The target was a bacterial hydrogenase formation chaperone of the HypC/HybG/HupF family.

Target sequence (residues cited without a prefix): MCLAVPMRLIKFEGVNGIAEIDGVKRNVNLSFIENPEIGDYLIIHAGFAIQKLDEKEAMENIRLIKEMWEMQ

Starting antibody Fv (heavy chain H: and light chain L:, each numbered sequentially): VH: EVQLVQSGAEVKKPGASVKVSCKASGYSFTDYAYHWVRQAPGQGLEWIGYIDLEVDKITYRRKFQGRVTMTADTSTSTVYMELSSLRSEDTAVYYCARSEFLDDGNDLIAYWGQGTLVTVSS VL: DVQVTQSPSSLSASVGDRVTITCRSSQSLDLFPFLVGLSWYLHKPGKAPQLLIYETSNRASGVPDRFSGSGSGTDFTLTISSLQPEDFATYYCQQLLPGTTTFGQGTKVEIK

Backbone model:
């Protein structure tokens, strides 16, 4: 199962972007995103950005994911 | 060619602070993140944190929160790590390292400085 | 914090031997395959660490094909198919997660 994790778009040229979450940066494909902007929070699946999230939803998702990694 | 050149060895007493420098050359200094990693005698590598100049973000490992400060000087292409309230267990070789973007990965620690020995003796 | 434990702590081997080093993570890496990976480093005294393997199985540029990585979940392996004189070093695995990275304690490979 592949979990969708929000990442912030930090730069792009055309459909080729770089997104980031807490020190992890990945190349992402923006072909499905209309009018991408630096700072957008994106749902990434299999290397593709498939949806934008608002900042509040993105921050809560990130918090929950980090809690999952720190459980024990 | 990417190079990271660190400041020289330091000897400190417990309770003091140390500031290690790491001068970058060969590429645009502000496009990268810089990690600090240390190795105490007889121990493995321990990540301290990073300063990401590309997104203006600093993250410290929780263990070091409150004792470590990372800064950068763009005019000299130099990153700094300052560790305060030194203890004998902080004796280590301190490395700076730059992230590298490989084909399908980011934030890999690929380019390392030569290391700086910090000795804390009581 | 997430912890990574290597095995063995040290081993003795001869040139030409097949060497296997394992790394176990306290957290499964399969939950977030796009964001997390396990890397392997070589470290010799007086030199900076050298990246060998990233994202479990990819060799870094210039790394010989005798080095291979594998694994999933919590268990990962570095294999050196035929040990060479320059391979006597300490090997570290590294787990990268958002907001943190953790190195294993190291495996020293010594000449027999």

All structures and effects on binding were computational predictions, and none was measured.

## Candidate 1

In L:Phe34Ser + L:Leu96Phe, the first mutation removed a CDR-L1 ring lying against Met7, Arg26, Val28, Ile44 and Gly47, and the second enlarged a CDR-L3 residue touching Val24. The variant was predicted to bind much like the starting antibody, which remained the working design. L:Ser34 only grazed Arg26, while L:Phe96 still met Val24. The original ring may have been dispensable, although the second mutation could have masked its loss.

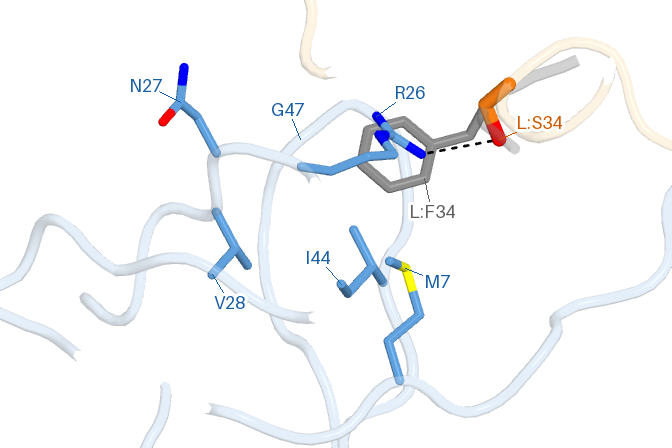
L:Phe34Ser, with the old side chain gray, the new one orange, and target residues including Met7, Arg26 and Ile44 blue. These views use one predicted model apiece and draw its polar contacts as dashes; the text follows the consensus of the predictions, so the two can differ.

## Candidate 2

L:Phe32Met + L:Pro33Ile altered CDR-L1, where the phenylalanine rested on Leu3, Ile65 and Trp69 and the proline brushed Cys2. The pair seemed to leave predicted affinity intact and was not retained. L:Met32 found no stable contact, and L:Ile33 lightly touched Leu3 and Val5. A new hydrogen bond from the H:Leu102 backbone to Asn27 perhaps offset the lost packing.

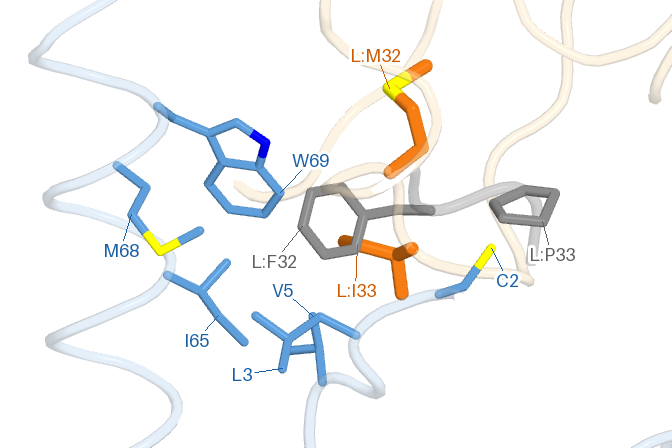
L:Phe32Met + L:Pro33Ile, with Cys2, Leu3, Val5, Ile65 and Trp69.

## Candidate 3

H:Glu54Asp + L:Leu97Gln shortened a CDR-H2 side chain salt-bridged to Lys11 and Lys25 and replaced a CDR-L3 leucine lying on Trp69. The computed effect was to reduce binding relative to the working design. The complex could not be placed reliably, so a shorter reach to the lysines and lost hydrophobic packing were only possible explanations.

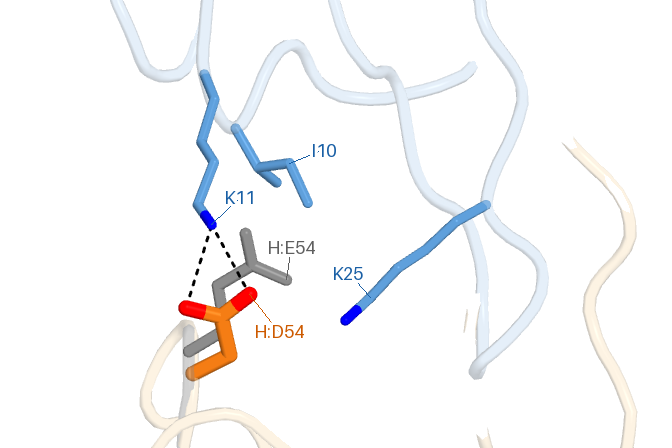
H:Glu54Asp, with Ile10, Lys11 and Lys25.

## Candidate 4

H:Glu54Arg + L:Leu96Ile reversed the charge facing those lysines and reshaped the side chain on Val24. With these mutations, modelled binding appeared diminished. Again no dependable binding geometry emerged. Repulsion between arginine and the lysines was plausible, but neither mutation was tested alone.

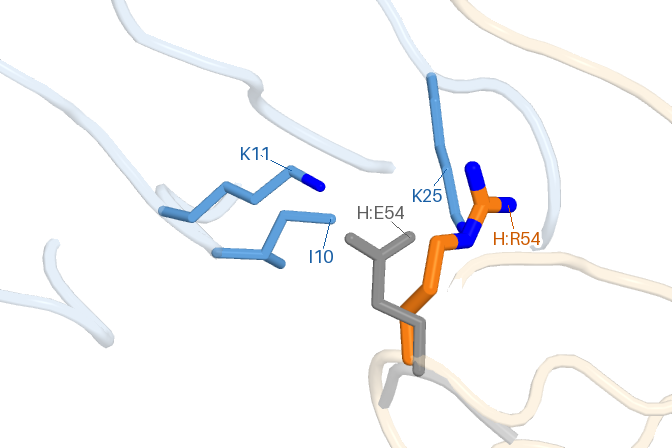
H:Glu54Arg laid onto the earlier design's pose, with Ile10, Lys11 and Lys25.

## Candidate 5

L:Gly37Ile added a side chain at a CDR-L1 position lacking any persistent target contact. Binding was expected to hold, and the working design was unchanged. L:Ile37 leaned on Arg26, while L:Leu35 exchanged Met7 and Ile21 for Trp69, suggesting that gains and losses roughly cancelled.

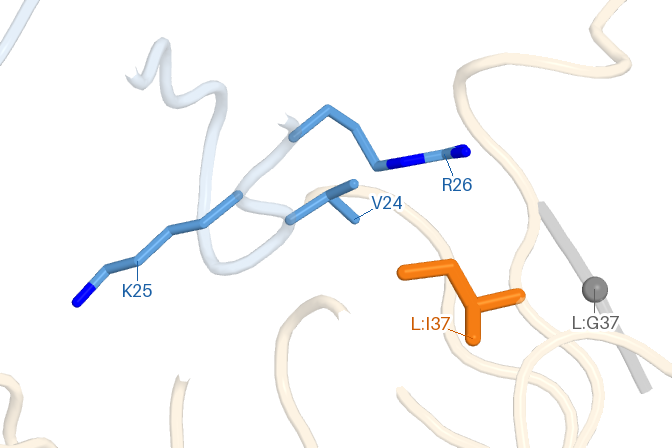
L:Gly37Ile, with Val24, Lys25 and Arg26.

## Candidate 6

H:Asp52Thr + L:Pro33Ala removed a CDR-H2 carboxylate paired with Lys25, along with the proline near Cys2. This variant was predicted to bind far worse, and its placement on the target was uncertain. Loss of the salt bridge was a likely contributor, though alanine might also have loosened CDR-L1.

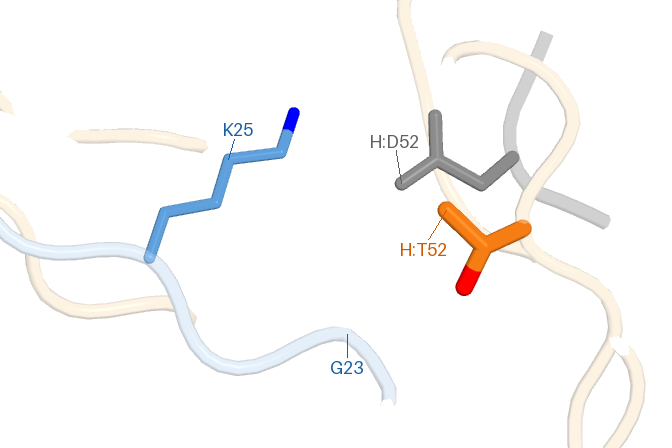
H:Asp52Thr, with Gly23 and Lys25.

## Candidate 7

H:Ser99Thr added a methyl group to a CDR-H3 residue with no consistent target contact. It seemed to enhance predicted affinity and entered the working design. The threonine did not engage the target either, but L:Leu31 gained a main-chain hydrogen bond with Leu3. The effect was presumably indirect, perhaps through β-branching that steadied the neighbouring loops.

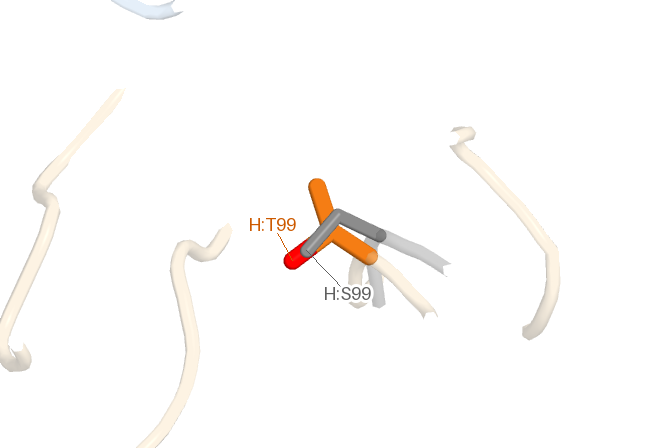
H:Ser99Thr, with no target residue near enough to be drawn.

## Candidate 8

L:Asp30Ile + L:Leu35Tyr changed an aspartate skimming Met1 and Cys2 and a leucine seated on Val5 and Met7. The predicted effect was to reduce binding. L:Ile30 contacted Cys2 and formed backbone hydrogen bonds with Met1 and Leu3, but L:Tyr35 merely brushed Arg26, and L:Phe32 left Leu3 and Val5. Tyrosine may have fitted the leucine's hydrophobic site poorly, or L:Ile30 may have drawn the loop away.

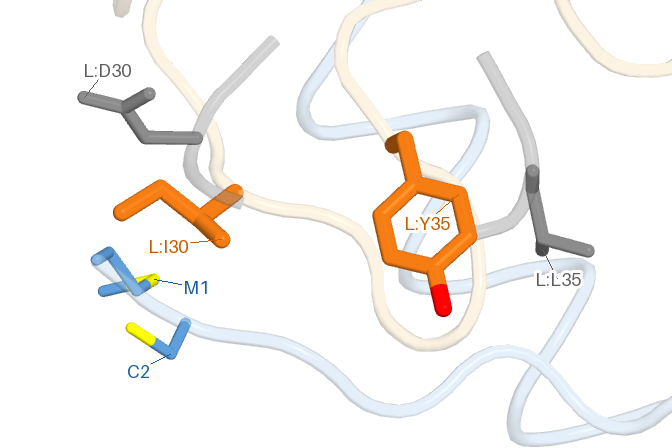
L:Asp30Ile + L:Leu35Tyr, with Met1 and Cys2 and the old binder laid onto the new pose.

## Candidate 9

L:Asp30Glu + L:Gly99Ile lengthened the same aspartate and replaced a CDR-L3 glycine whose backbone bonded to that of Asp22. In their presence, computed binding appeared diminished. L:Glu30 made no lasting contact, while L:Ile99 reached Lys66 and Trp69 but lost the Asp22 bond. That loss, with the departure of L:Phe32 from Leu3 and Ile65, probably outweighed the new packing.

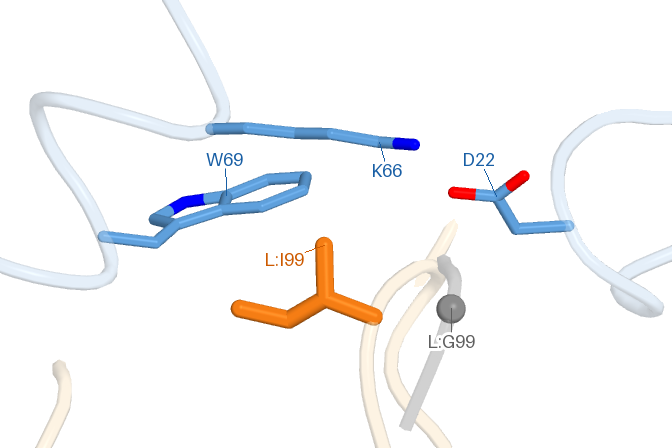
L:Gly99Ile, with Asp22, Lys66 and Trp69.

## Candidate 10

L:Phe34Glu + L:Gly37Ile replaced the ring among Met7, Arg26 and Ile44 with an acid and enlarged the glycine, which now grazed Arg26. Binding was expected to rise, and both mutations joined the working design. L:Glu34 kept the backbone hydrogen bond to Arg26 and gained one to the Ala46 backbone, L:Ile37 brushed Val24, and H:Asp107 formed a salt bridge with Lys25. Since L:Gly37Ile alone had been neutral in an earlier background, glutamate was the likelier contributor, perhaps because it suited the nearby backbone and positive charge.

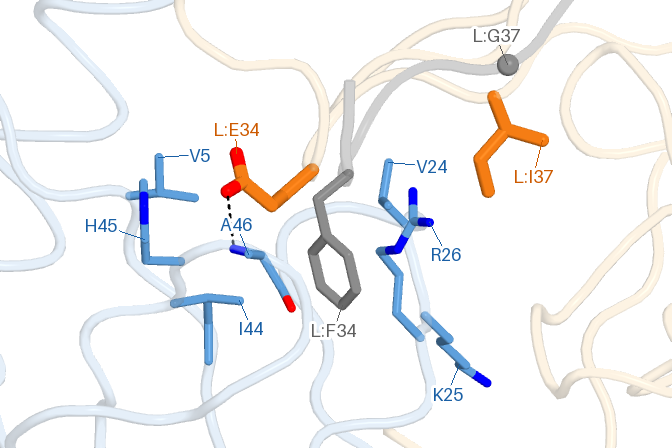
L:Phe34Glu + L:Gly37Ile, with Val24, Arg26, Ile44 and Ala46.

## Candidate 11

L:Pro33Glu replaced a proline that by now only skimmed Arg26. The variant was predicted to bind worse. The new glutamate found no partner, and packing was lost between L:Leu35 and Ile65, L:Val36 and Trp69, and L:Pro98 and Ile62. As isoleucine had been tolerated here in candidate 2, the added charge may have mattered more than the lost rigidity.

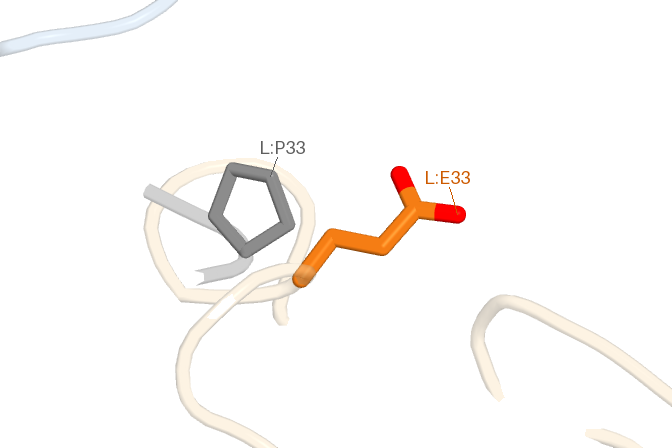
L:Pro33Glu, with no target residue near enough to be drawn.

## Candidate 12

H:Gly105Glu + H:Asn106Val altered CDR-H3, where the glycine shared a backbone hydrogen bond with Asn27 and the asparagine lay against Arg26 and bonded to it. The pair seemed to enhance modelled affinity and was carried forward. H:Glu105 kept the backbone bond, H:Val106 scarcely reached Lys25 and Arg26, and H:Asp107 lost its salt bridge. The contacts did not explain the gain, which might have reflected loop conformation.

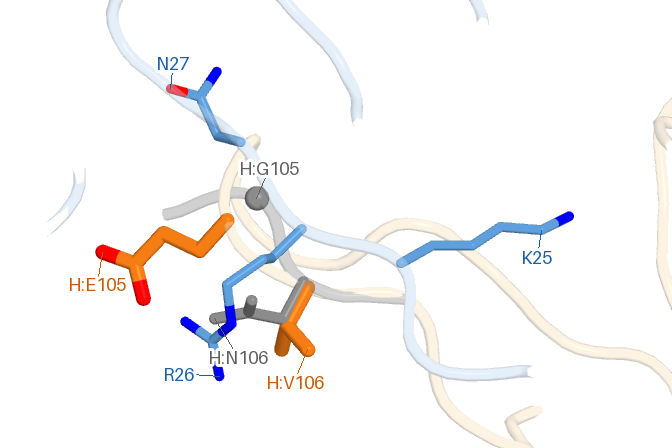
H:Gly105Glu + H:Asn106Val, with Lys25, Arg26 and Asn27.

## Candidate 13

L:Pro33Asp + L:Gly99Lys placed charges at the proline near Arg26 and the glycine bonded to Asp22. The computed effect was to reduce binding sharply. L:Asp33 had no stable contact, while L:Lys99 kept the Asp22 bond but approached the positively charged Lys66. Packing on the target helix receded, much as in candidate 11, so both loop disturbance and repulsion may have contributed.

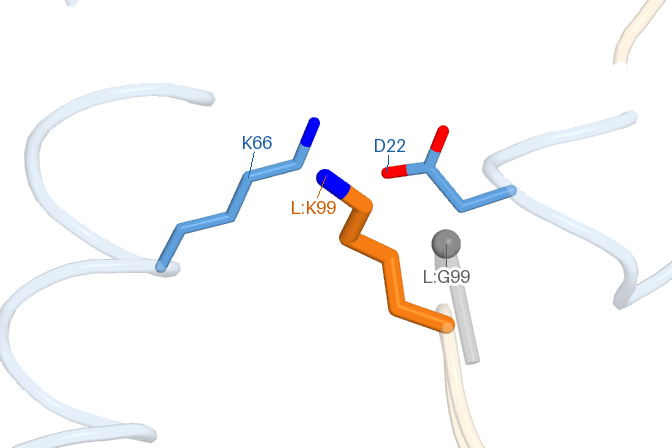
L:Gly99Lys, with Asp22 and Lys66.

## Candidate 14

H:Val106Gln introduced an amide where valine had lightly touched Lys25 and Arg26. In its presence, predicted binding appeared diminished. Glutamine packed against Arg26 and hydrogen-bonded to it, as asparagine had, so added contact was no guide here. Valine's more restricted conformation may have suited the loop better than either amide.

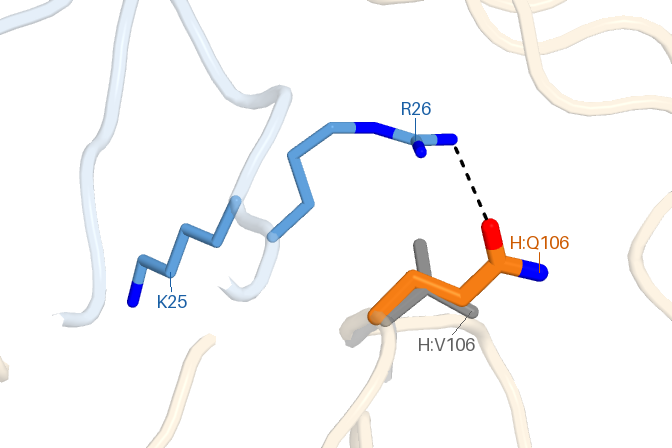
H:Val106Gln, with Lys25 and Arg26.

## Candidate 15

L:Glu34Arg reversed the charge of the residue touching Ile44 and bonded to Arg26 and Ala46. Binding was expected to fall. The arginine gained hydrogen bonds to Asn27 but left Ile44 and Ala46 and lay close to Arg26, while L:Leu35 lost Ile65 and Trp69. Repulsion from Arg26 would fit the apparent tolerance of neutral and acidic residues at this position.

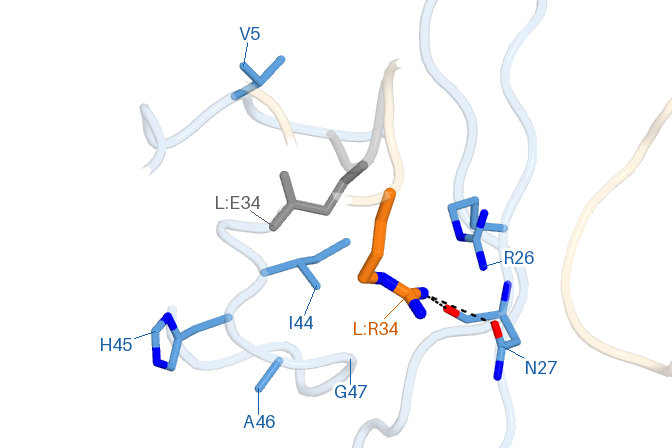
L:Glu34Arg, with Arg26, Asn27, Ile44 and Ala46.

## The resulting design

Candidate 12 was the best overall and was predicted to bind far better than the starting antibody. It carried H:Ser99Thr + H:Gly105Glu + H:Asn106Val + L:Phe34Glu + L:Gly37Ile.

Final sequence: VH: EVQLVQSGAEVKKPGASVKVSCKASGYSFTDYAYHWVRQAPGQGLEWIGYIDLEVDKITYRRKFQGRVTMTADTSTSTVYMELSSLRSEDTAVYYCARTEFLDDEVDLIAYWGQGTLVTVSS VL: DVQVTQSPSSLSASVGDRVTITCRSSQSLDLFPELVILSWYLHKPGKAPQLLIYETSNRASGVPDRFSGSGSGTDFTLTISSLQPEDFATYYCQQLLPGTTTFGQGTKVEIK

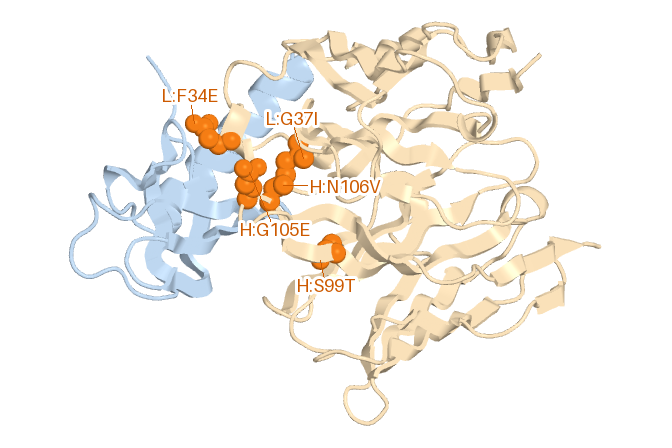
The final complex, with the target pale blue, the binder pale orange, and side chains differing from the start as orange spheres.

The predictions favored a binder that met the target's strands with complementary charge and its helix with hydrophobic side chains. The acids H:Asp52 and H:Glu54 faced Lys25, with the latter also reaching Lys11, while L:Glu55 paired with Arg26 and H:Lys57 with Asp22. H:Phe101 covered Lys25 to Asn27 alongside backbone hydrogen bonds from CDR-H3. On the helix, L:Phe32, L:Leu35, L:Val36, L:Leu97 and L:Pro98 gathered around Trp69, although L:Phe32 appeared replaceable in the starting background.

The predictions also favored glutamate at L:34, small residues at L:99 as represented by glycine, and β-branched residues at H:99 and H:106, despite their scant target contact. They disfavored arginine at L:34, an acid at L:33 and glutamine at H:106. Less certainly, because the mutations came in pairs, they argued against altering the CDR-H2 acids or adding bulk at L:35 or L:99.